The starting design is a minibinder of 86 residues, set against a Nudix hydrolase domain-containing protein from Pseudomonadota.

Target: MAERDDGARCDADWIRRRFLTDPEIDPVREDDAQHVGLRPAAVLVPLVARLGDVTVLLTRRTDHLHHHPGQISFPGGRVEETDVSSVMTALRETEEEIGLPPDKVELLGELPEYVTGTGFRITPVVGLVHPPFELKLDTFEVAEAFEVPLSYFLDPANHQRHSREYQGRMRQYYAMPYAGHFIWGATAGMLVSLYRYLVHK

Starting binder: MKRRSKSSPYFKALRVIRRIIEERGLKELEEEYRKISQNLDPEEILVEMFYRAKEEIPGFTEEFIEDLREKASPEEFEEVLKALGL

The predicted pose of the binder on its target:
Amino acid sequence: MAERDDGARCDADWIRRRFLTDPEIDPVREDDAQHVGLRPAAVLVPLVARLGDVTVLLTRRTDHLHHHPGQISFPGGRVEETDVSSVMTALRETEEEIGLPPDKVELLGELPEYVTGTGFRITPVVGLVHPPFELKLDTFEVAEAFEVPLSYFLDPANHQRHSREYQGRMRQYYAMPYAGHFIWGATAGMLVSLYRYLVHK
Amino acid sequence: MKRRSKSSPYFKALRVIRRIIEERGLKELEEEYRKISQNLDPEEILVEMFYRAKEEIPGFTEEFIEDLREKASPEEFEEVLKALGL
């Protein structure tokens, strides 16, 4: 729940305190994913500290890309040999993709690793993003950057479970449609992890 | 053995430090964390914050070690102590 029952807002201070609790949560897993040689990746989970509200900053891939065209995702990418940590990967890829300066990001911690059905092991790095900032999209790869109120993702009524047949198997996945954006798959799974982390007692 | 999601041991240690700082209302140290955390590796942030907190908080090292021992696995605990030169 984005607002507590007493009407208090889920602001940046509340989020900081929740990350200090350090709960053990179960990772969200994709059905029957089995992979040899998982490739490490990292994403930034950017929680933007807007006046009065916290939002989640997301991207949409261009429709021309070979992999995952039009998909909603966190900024991020594969770990490169020169990255000293998943944090470096997340911040470097975010700056490359959307121009968000790393010095606008206050690091809070990591969520459980997410293993995709496509052979990636993703480390979600959570950070508070402090306005003002100006984005500069790599428009060849990123069609759009947009913000969704954190309250939407913290309401479990918005966590839809979907099933589809893929490669001869039924696979379940999370979906969280918002304002014409269909947020699903790994992105939705990591948002469920964020929810569990923030509202765990 | 069941795979569990891992936090970086350095983030675990940083959470211990931040909790100690918050409990004491040391707003200047909280602001130092925000500045130091900009674009630094978690290990580097940990070293900086540990020694700044040690300088400001009597008995900090002992409290940190006690709290970390309760929160971290033995392997994580050893890794953090090694990073801090303890």

The binder's first helix lays Phe11 on the target's Val87 and its strand from Leu107 to Glu110, while Arg15, Arg18 and Arg19 gather around target Leu20. Its second helix meets the same strand, and Asp41 and Pro42 reach target Ser85 and Val87. All structures and outcomes here are predictions from modeled complexes, not measurements.

Each variant is built on and compared with the template, the best design so far. Swaps always refer to the binder.

## Positions 12 and 33

In K12N+Y33W, the outgoing Lys12 grazes target Asp22, and Tyr33 hydrogen-bonds to the backbone of target Leu107. The prediction is a step down from the template. No reliable pose emerges. Tryptophan lacks tyrosine's hydroxyl and may forfeit that bond, though either swap could be responsible.

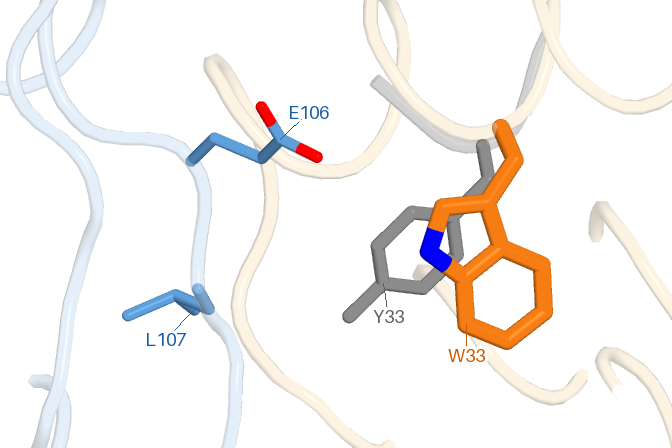
Y33W beside target Glu106 and Leu107, with the old side chain gray, the new one orange and target residues blue. Dashes in these pictures mark polar contacts in a single prediction; the discussion ignores those that don't recur across predictions.

## Positions 7 and 22

S7N+E22D replaces a serine brushing target Glu110 and a glutamate resting on target Arg17. Predicted binding is impaired. The variant's placement is uncertain, leaving these modest changes without a structural explanation.

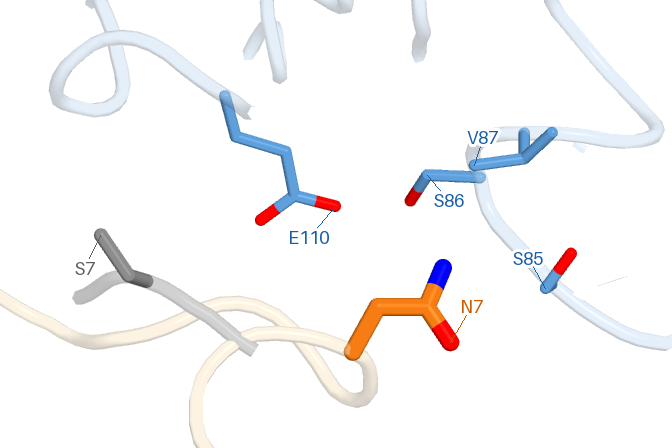
S7N, overlaid on the earlier pose, near target Ser85, Ser86, Val87 and Glu110.

## Positions 3 and 37

R3T+S37R removes an arginine near the target's like-charged Arg121 and a serine skimming target Val105 through Leu107. It produces much looser predicted binding, with no dependable pose. A long arginine may not fit where serine sat so near the strand.

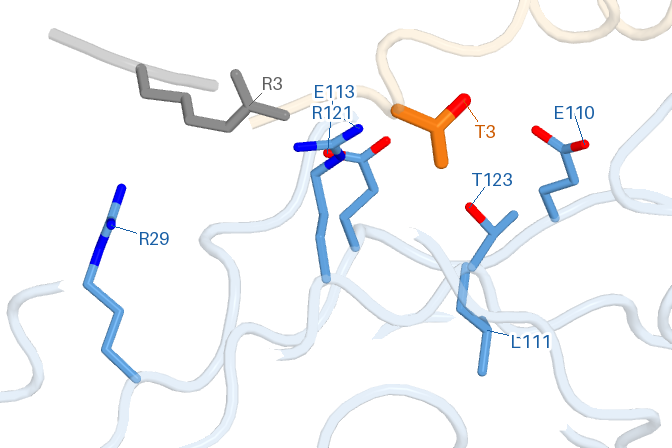
R3T, overlaid on the earlier pose, near target Glu110, Glu113 and Arg121.

## Positions 38 and 45

Q38R+I45P changes Gln38, which leans on target Asp103, and Ile45, which just reaches target Leu107. The pair greatly hinders modeled binding, and no clear pose results. Proline lacks a backbone NH and may disrupt the binder's third helix.

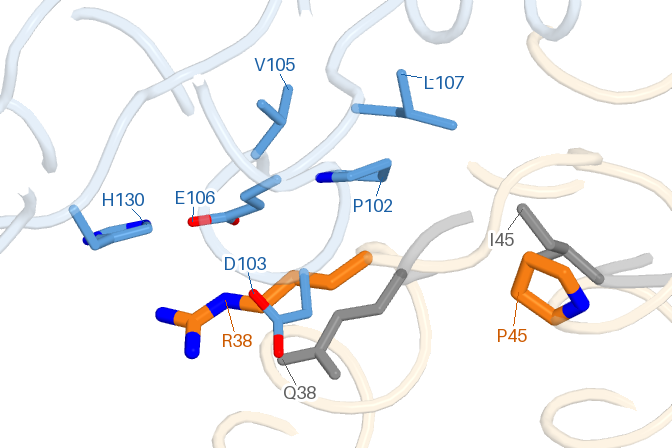
Q38R+I45P near target Asp103, Glu106, Leu107 and His130.

## Positions 5 and 7

S5F+S7Q replaces Ser5, which has no lasting contact, and Ser7, lightly touching target Glu110. The pair is likely neutral for binding. Phe5 settles on target Ser86 and Glu113, and Gln7 on Glu110. Two losses may offset this: binder Arg15's packing on target Asp22 and binder Asp41's hydrogen bond to target Ser85.

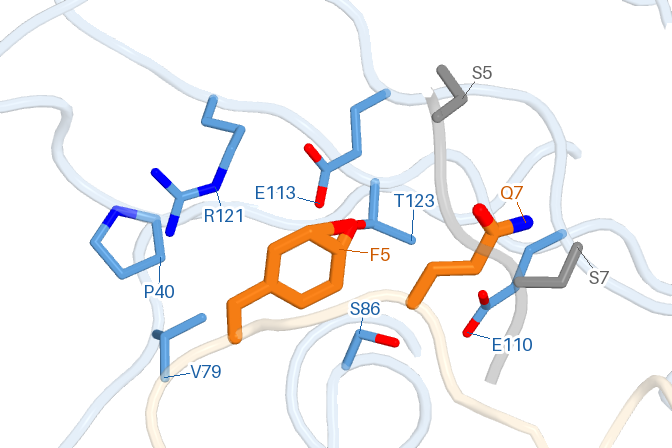
S5F+S7Q near target Ser86, Glu110 and Glu113, with the old binder overlaid on the new pose.

## Positions 5 and 15

S5T+R15I changes the same free serine and an arginine that lies against target Phe19, Leu20 and Asp22, salt-bridging the last. Computationally, this variant binds better and becomes the template.

Thr5 meets target Val79, and its backbone hydrogen-bonds to target Ser86. Ile15 loses the salt bridge but still covers Leu20 and Asp22, while binder Arg3 no longer sits near target Arg121. Hydrophobic packing, a better-anchored loop and less repulsion could all contribute.

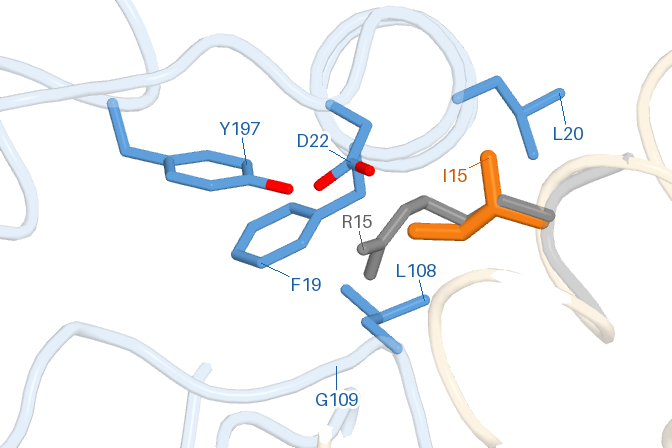
R15I beside target Phe19, Leu20 and Asp22.

## Positions 32 and 38

In E32D+Q38R, Glu32 has no steady partner, while Gln38 rests on target Asp103 and hydrogen-bonds to its backbone. The prediction is an improvement, and both swaps carry forward.

Asp32 stays clear of the target, but Arg38 spreads across its Asp103, Glu106 and His130. A long, positive side chain plausibly suits this acidic patch, which casts further suspicion on the proline in Q38R+I45P.

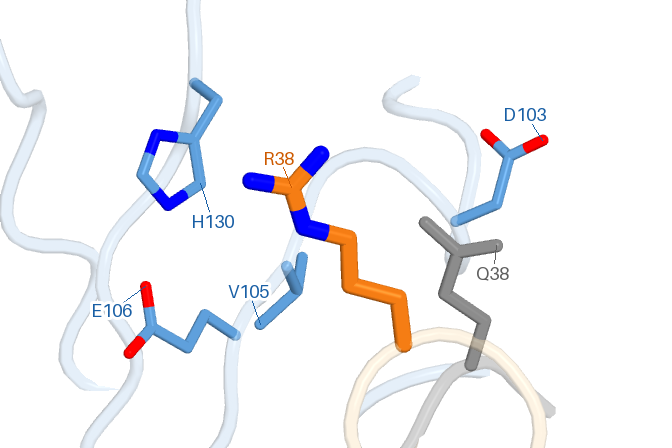
Q38R beside target Asp103, Val105, Glu106 and His130.

## Positions 7, 33 and 38

S7Q+Y33L+R38D alters Ser7, grazing target Ser85 through Val87 and Glu110; Tyr33, bonded to target Leu107; and Arg38, on the acidic patch. Predicted binding is severely impaired, without a trustworthy pose. Leucine's side chain cannot hydrogen-bond, and aspartate would face like charges. Both are likelier causes than Gln7, which was tolerated earlier.

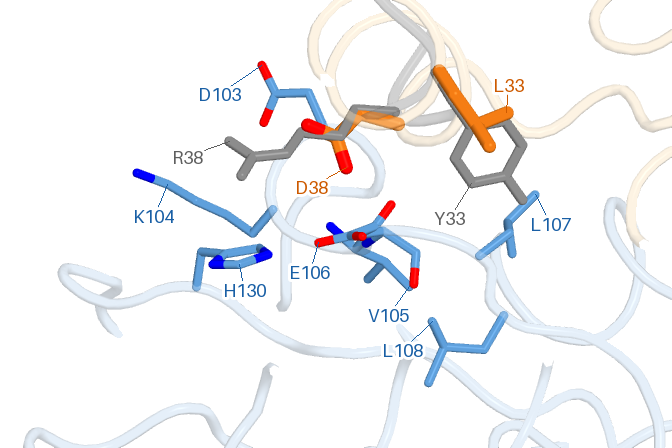
R38D+Y33L, overlaid on the earlier pose, near target Asp103, Glu106, Leu107 and His130.

## Positions 8 and 22

S8D+E22Q replaces Ser8, whose backbone hydrogen-bonds to target Glu110, and Glu22, now only brushing target Arg17 and Leu20. It produces far weaker computed binding. Asp8 keeps the bond but brings negative charge beside Glu110, a probable source of repulsion. Gln22 remains peripheral, and binder Asp41 loses its bond to target Ser85.

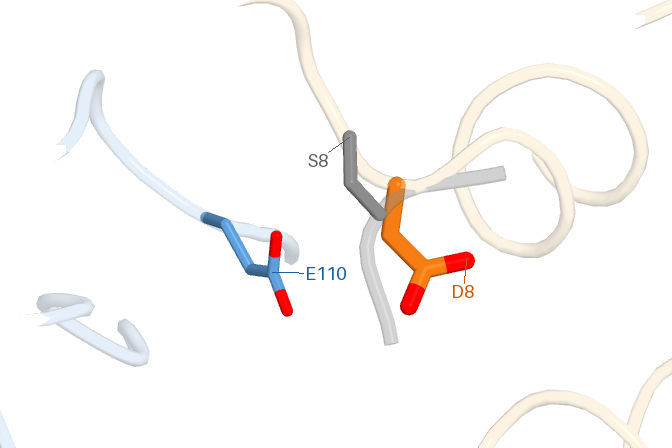
S8D beside target Glu110.

## Positions 12 and 39

K12F+N39Y puts aromatic rings where Lys12 and Asn39 skim target Asp22 and Asp103, respectively. This badly hinders predicted binding. Each ring presses against its aspartate, and binder Asp41's bond disappears again. Covering carboxylates with rings may cost them water without enough compensation.

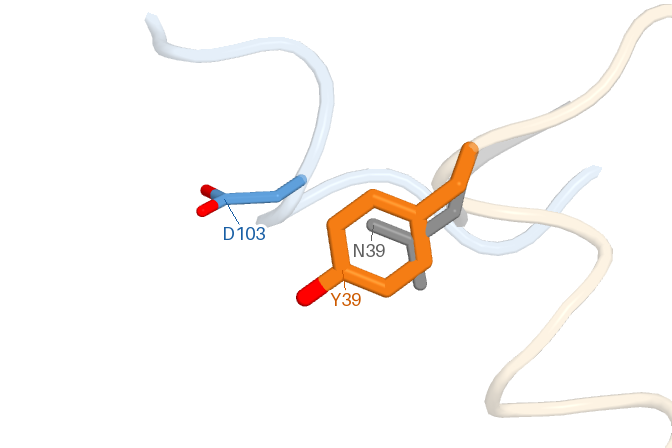
N39Y beside target Asp103.

## Positions 3, 4 and 15

R3K+R4Y+I15R changes the unengaged Arg3; Arg4, grazing target Asp83 through Ser85; and Ile15, on target Leu20 and Asp22. The combination is likely neutral for binding, so the template stays.

Tyr4 nestles against target Val79 and Asp83 through Ser86, hydrogen-bonding to Ser86's backbone. Binder Thr5 gains a backbone bond with target Val84, which Lys3 brushes, and Arg15 restores the Asp22 salt bridge. So much added contact for no gain suggests one swap offsets another.

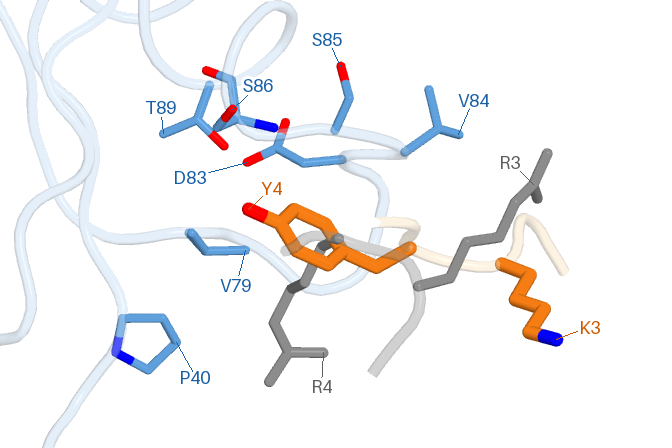
R4Y+R3K near target Val79 and Asp83 through Ser86.

## Positions 18, 34 and 42

R18L+R34Q+P42Y replaces Arg18 on target Leu20, Arg34 on target Arg16 and Glu106, and Pro42 on target Val87. Computationally, the variant binds far worse and finds no convincing pose. Tyrosine may crowd the proline's site, but with three contacts altered the cause remains open.

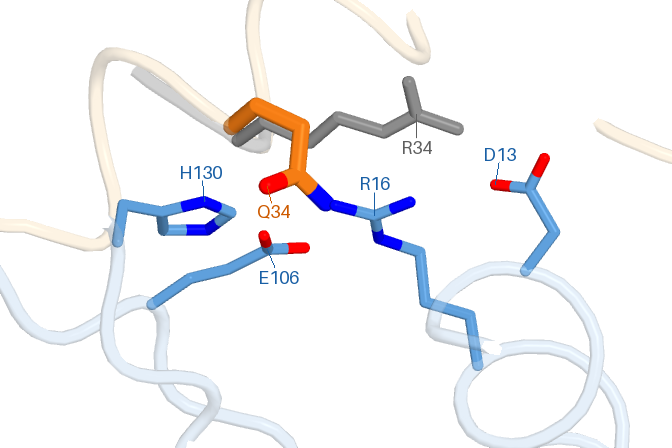
R34Q, overlaid on the earlier pose, near target Arg16 and Glu106.

## Positions 38 and 39

R38P+N39D removes Arg38 from target Asp103, Glu106 and His130, along with Asn39's faint touch on Asp103. The prediction is a steep regression, with placement uncertain. Proline could distort the binder's second helix, and aspartate adds negative charge near an acidic surface.

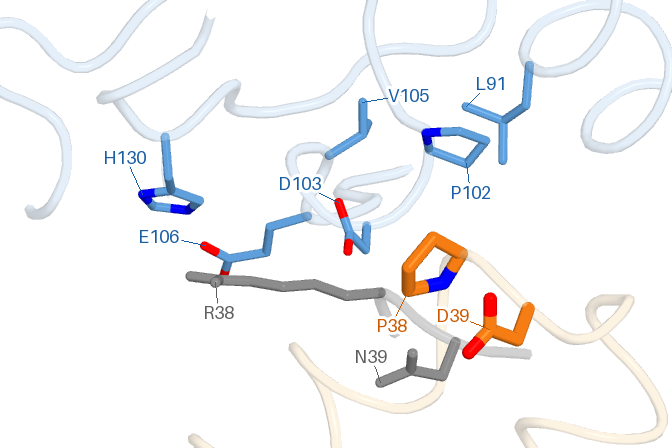
R38P+N39D near target Asp103, Glu106 and His130.

## Positions 4, 16 and 34

R4Y+V16I+R34I changes Arg4, skimming the target's Asp83 loop; Val16, without steady contact; and Arg34, touching target Glu106 and the like-charged Arg16. Predicted binding is improved, making this the template.

Tyr4 again fits along that loop and bonds to target Ser86's backbone, while Ile16 stays off the target. Ile34 keeps both of the arginine's packing partners without its charge. Better loop packing and relieved repulsion may both help.

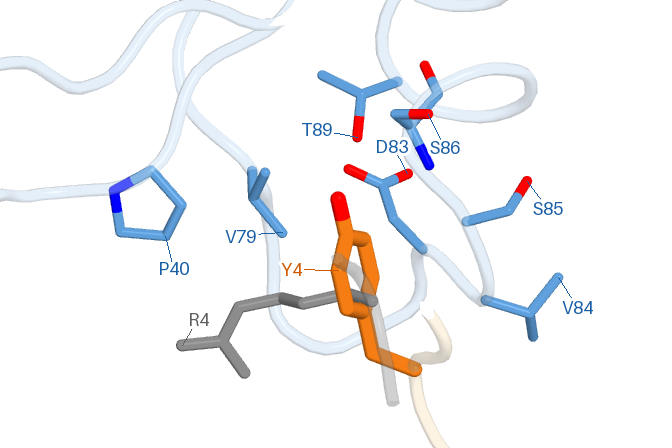
R4Y beside target Val79 and Asp83 through Ser86.

## Positions 1, 15 and 70

M1R+I15R+E70K replaces Ile15, on target Leu20 and Asp22, and two residues without lasting contacts. It produces looser modeled binding. Arg1 grazes target Val84, Lys70 finds no partner, and Arg15 lies on target Phe19 and Leu20 while salt-bridging Asp22. That bridge may not repay the cost of partly burying a charge.

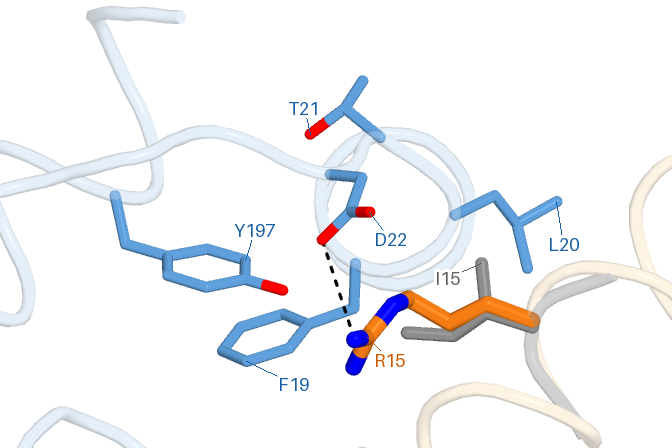
I15R beside target Phe19, Leu20 and Asp22.

## Positions 8, 22 and 67

In S8G+E22V+D67E, Ser8 lightly touches target Glu110, Glu22 brushes target Arg17 and Leu20, and Asp67 has no steady partner. The trio is predicted to be binding-neutral, and the template stands. Contacts are essentially unchanged. Tolerating valine suggests position 22 needs no charge, which points toward Asp8 in the S8D+E22Q result.

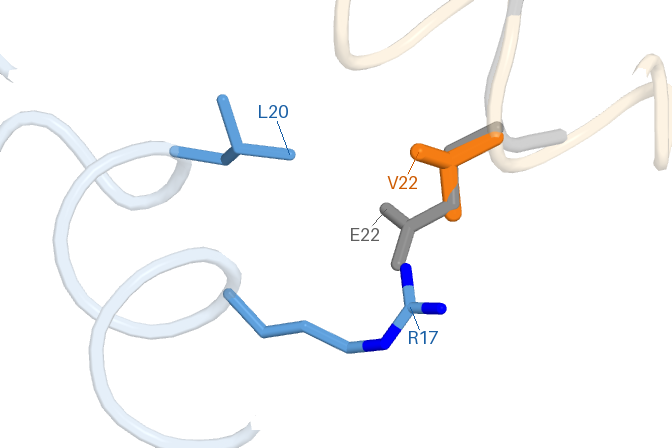
E22V near target Arg17 and Leu20.

## Positions 15 and 39

I15R+N39K changes Ile15, on target Leu20 and Asp22, and Asn39, at the edge of target Asp103. The pair is likely detrimental to binding. Lys39 drifts out of contact. Arg15 packs on target Phe19 and Leu20, bridges to Asp22 and bonds to Thr21's backbone. Those contacts don't explain the decline, but every return to arginine has come without a gain, suggesting isoleucine suits this site better.

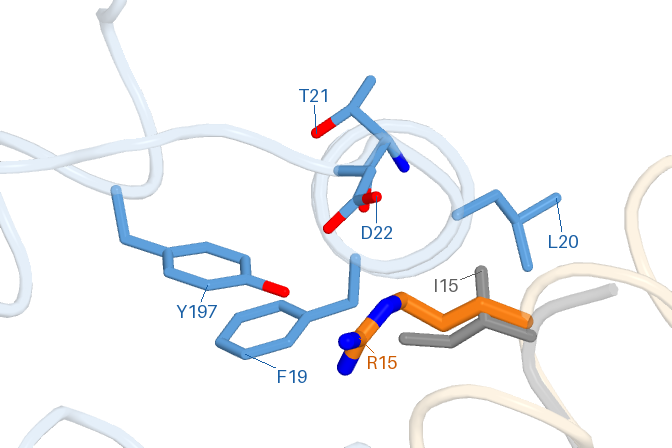
I15R near target Phe19, Leu20, Thr21 and Asp22.

## Positions 18 and 19

R18E+R19M replaces two arginines, the first resting on target Leu20 and the second hydrogen-bonded to its backbone. Computationally, the variant binds less well, and its pose shifts. Glu18 lands against the target's like-charged Glu106, and Met19 on target Arg17. Repulsion and the missing backbone bond are both plausible causes.

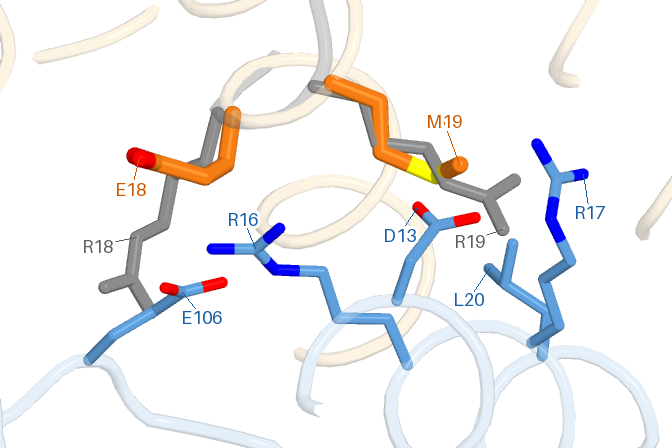
R18E+R19M near target Arg17, Leu20 and Glu106, with the old binder overlaid on the new pose.

## What the predictions favor

The best design carries R4Y+S5T+R15I+V16I+E32D+R34I+Q38R. It is predicted to bind far better than the start, with a confidently modeled interface.

Final binder: MKRYTKSSPYFKALIIIRRIIEERGLKELEEDYIKISRNLDPEEILVEMFYRAKEEIPGFTEEFIEDLREKASPEEFEEVLKALGL

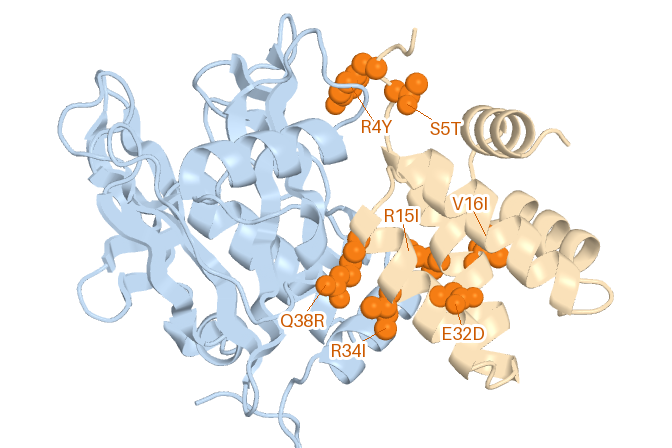
The final complex, with the target pale blue, the binder pale orange and side chains that differ from the start as orange spheres.

Since swaps always came in groups, preferences at single positions are inferences. The predictions favor a hydrophobic center, with binder Phe11 and compact Pro42 on target Val87 and Leu107. Isoleucine appears to suit position 15, on target Leu20, and position 34, beside target Arg16. Around these, the binder's Tyr4, Arg19, Tyr33 and Arg38 hydrogen-bond to the target backbone at Ser86, Leu20, Leu107 and Asp103, respectively. Position 4 seems to want a ring with a hydroxyl, and position 38 a long, positive side chain for the acidic patch. Binder Arg18 adds packing on target Leu20, while Thr5, Ser7 and Asp41 bond to the target's Val84 through Ser86.

The predictions argue against acidic side chains at binder positions 8, 18, 38 and 39, all near target carboxylates. They also discourage new prolines within helices, replacing Tyr33, and added bulk at positions 12, 37, 39 and 42. Extra contacts, even a salt bridge, do not reliably improve predicted binding to this target.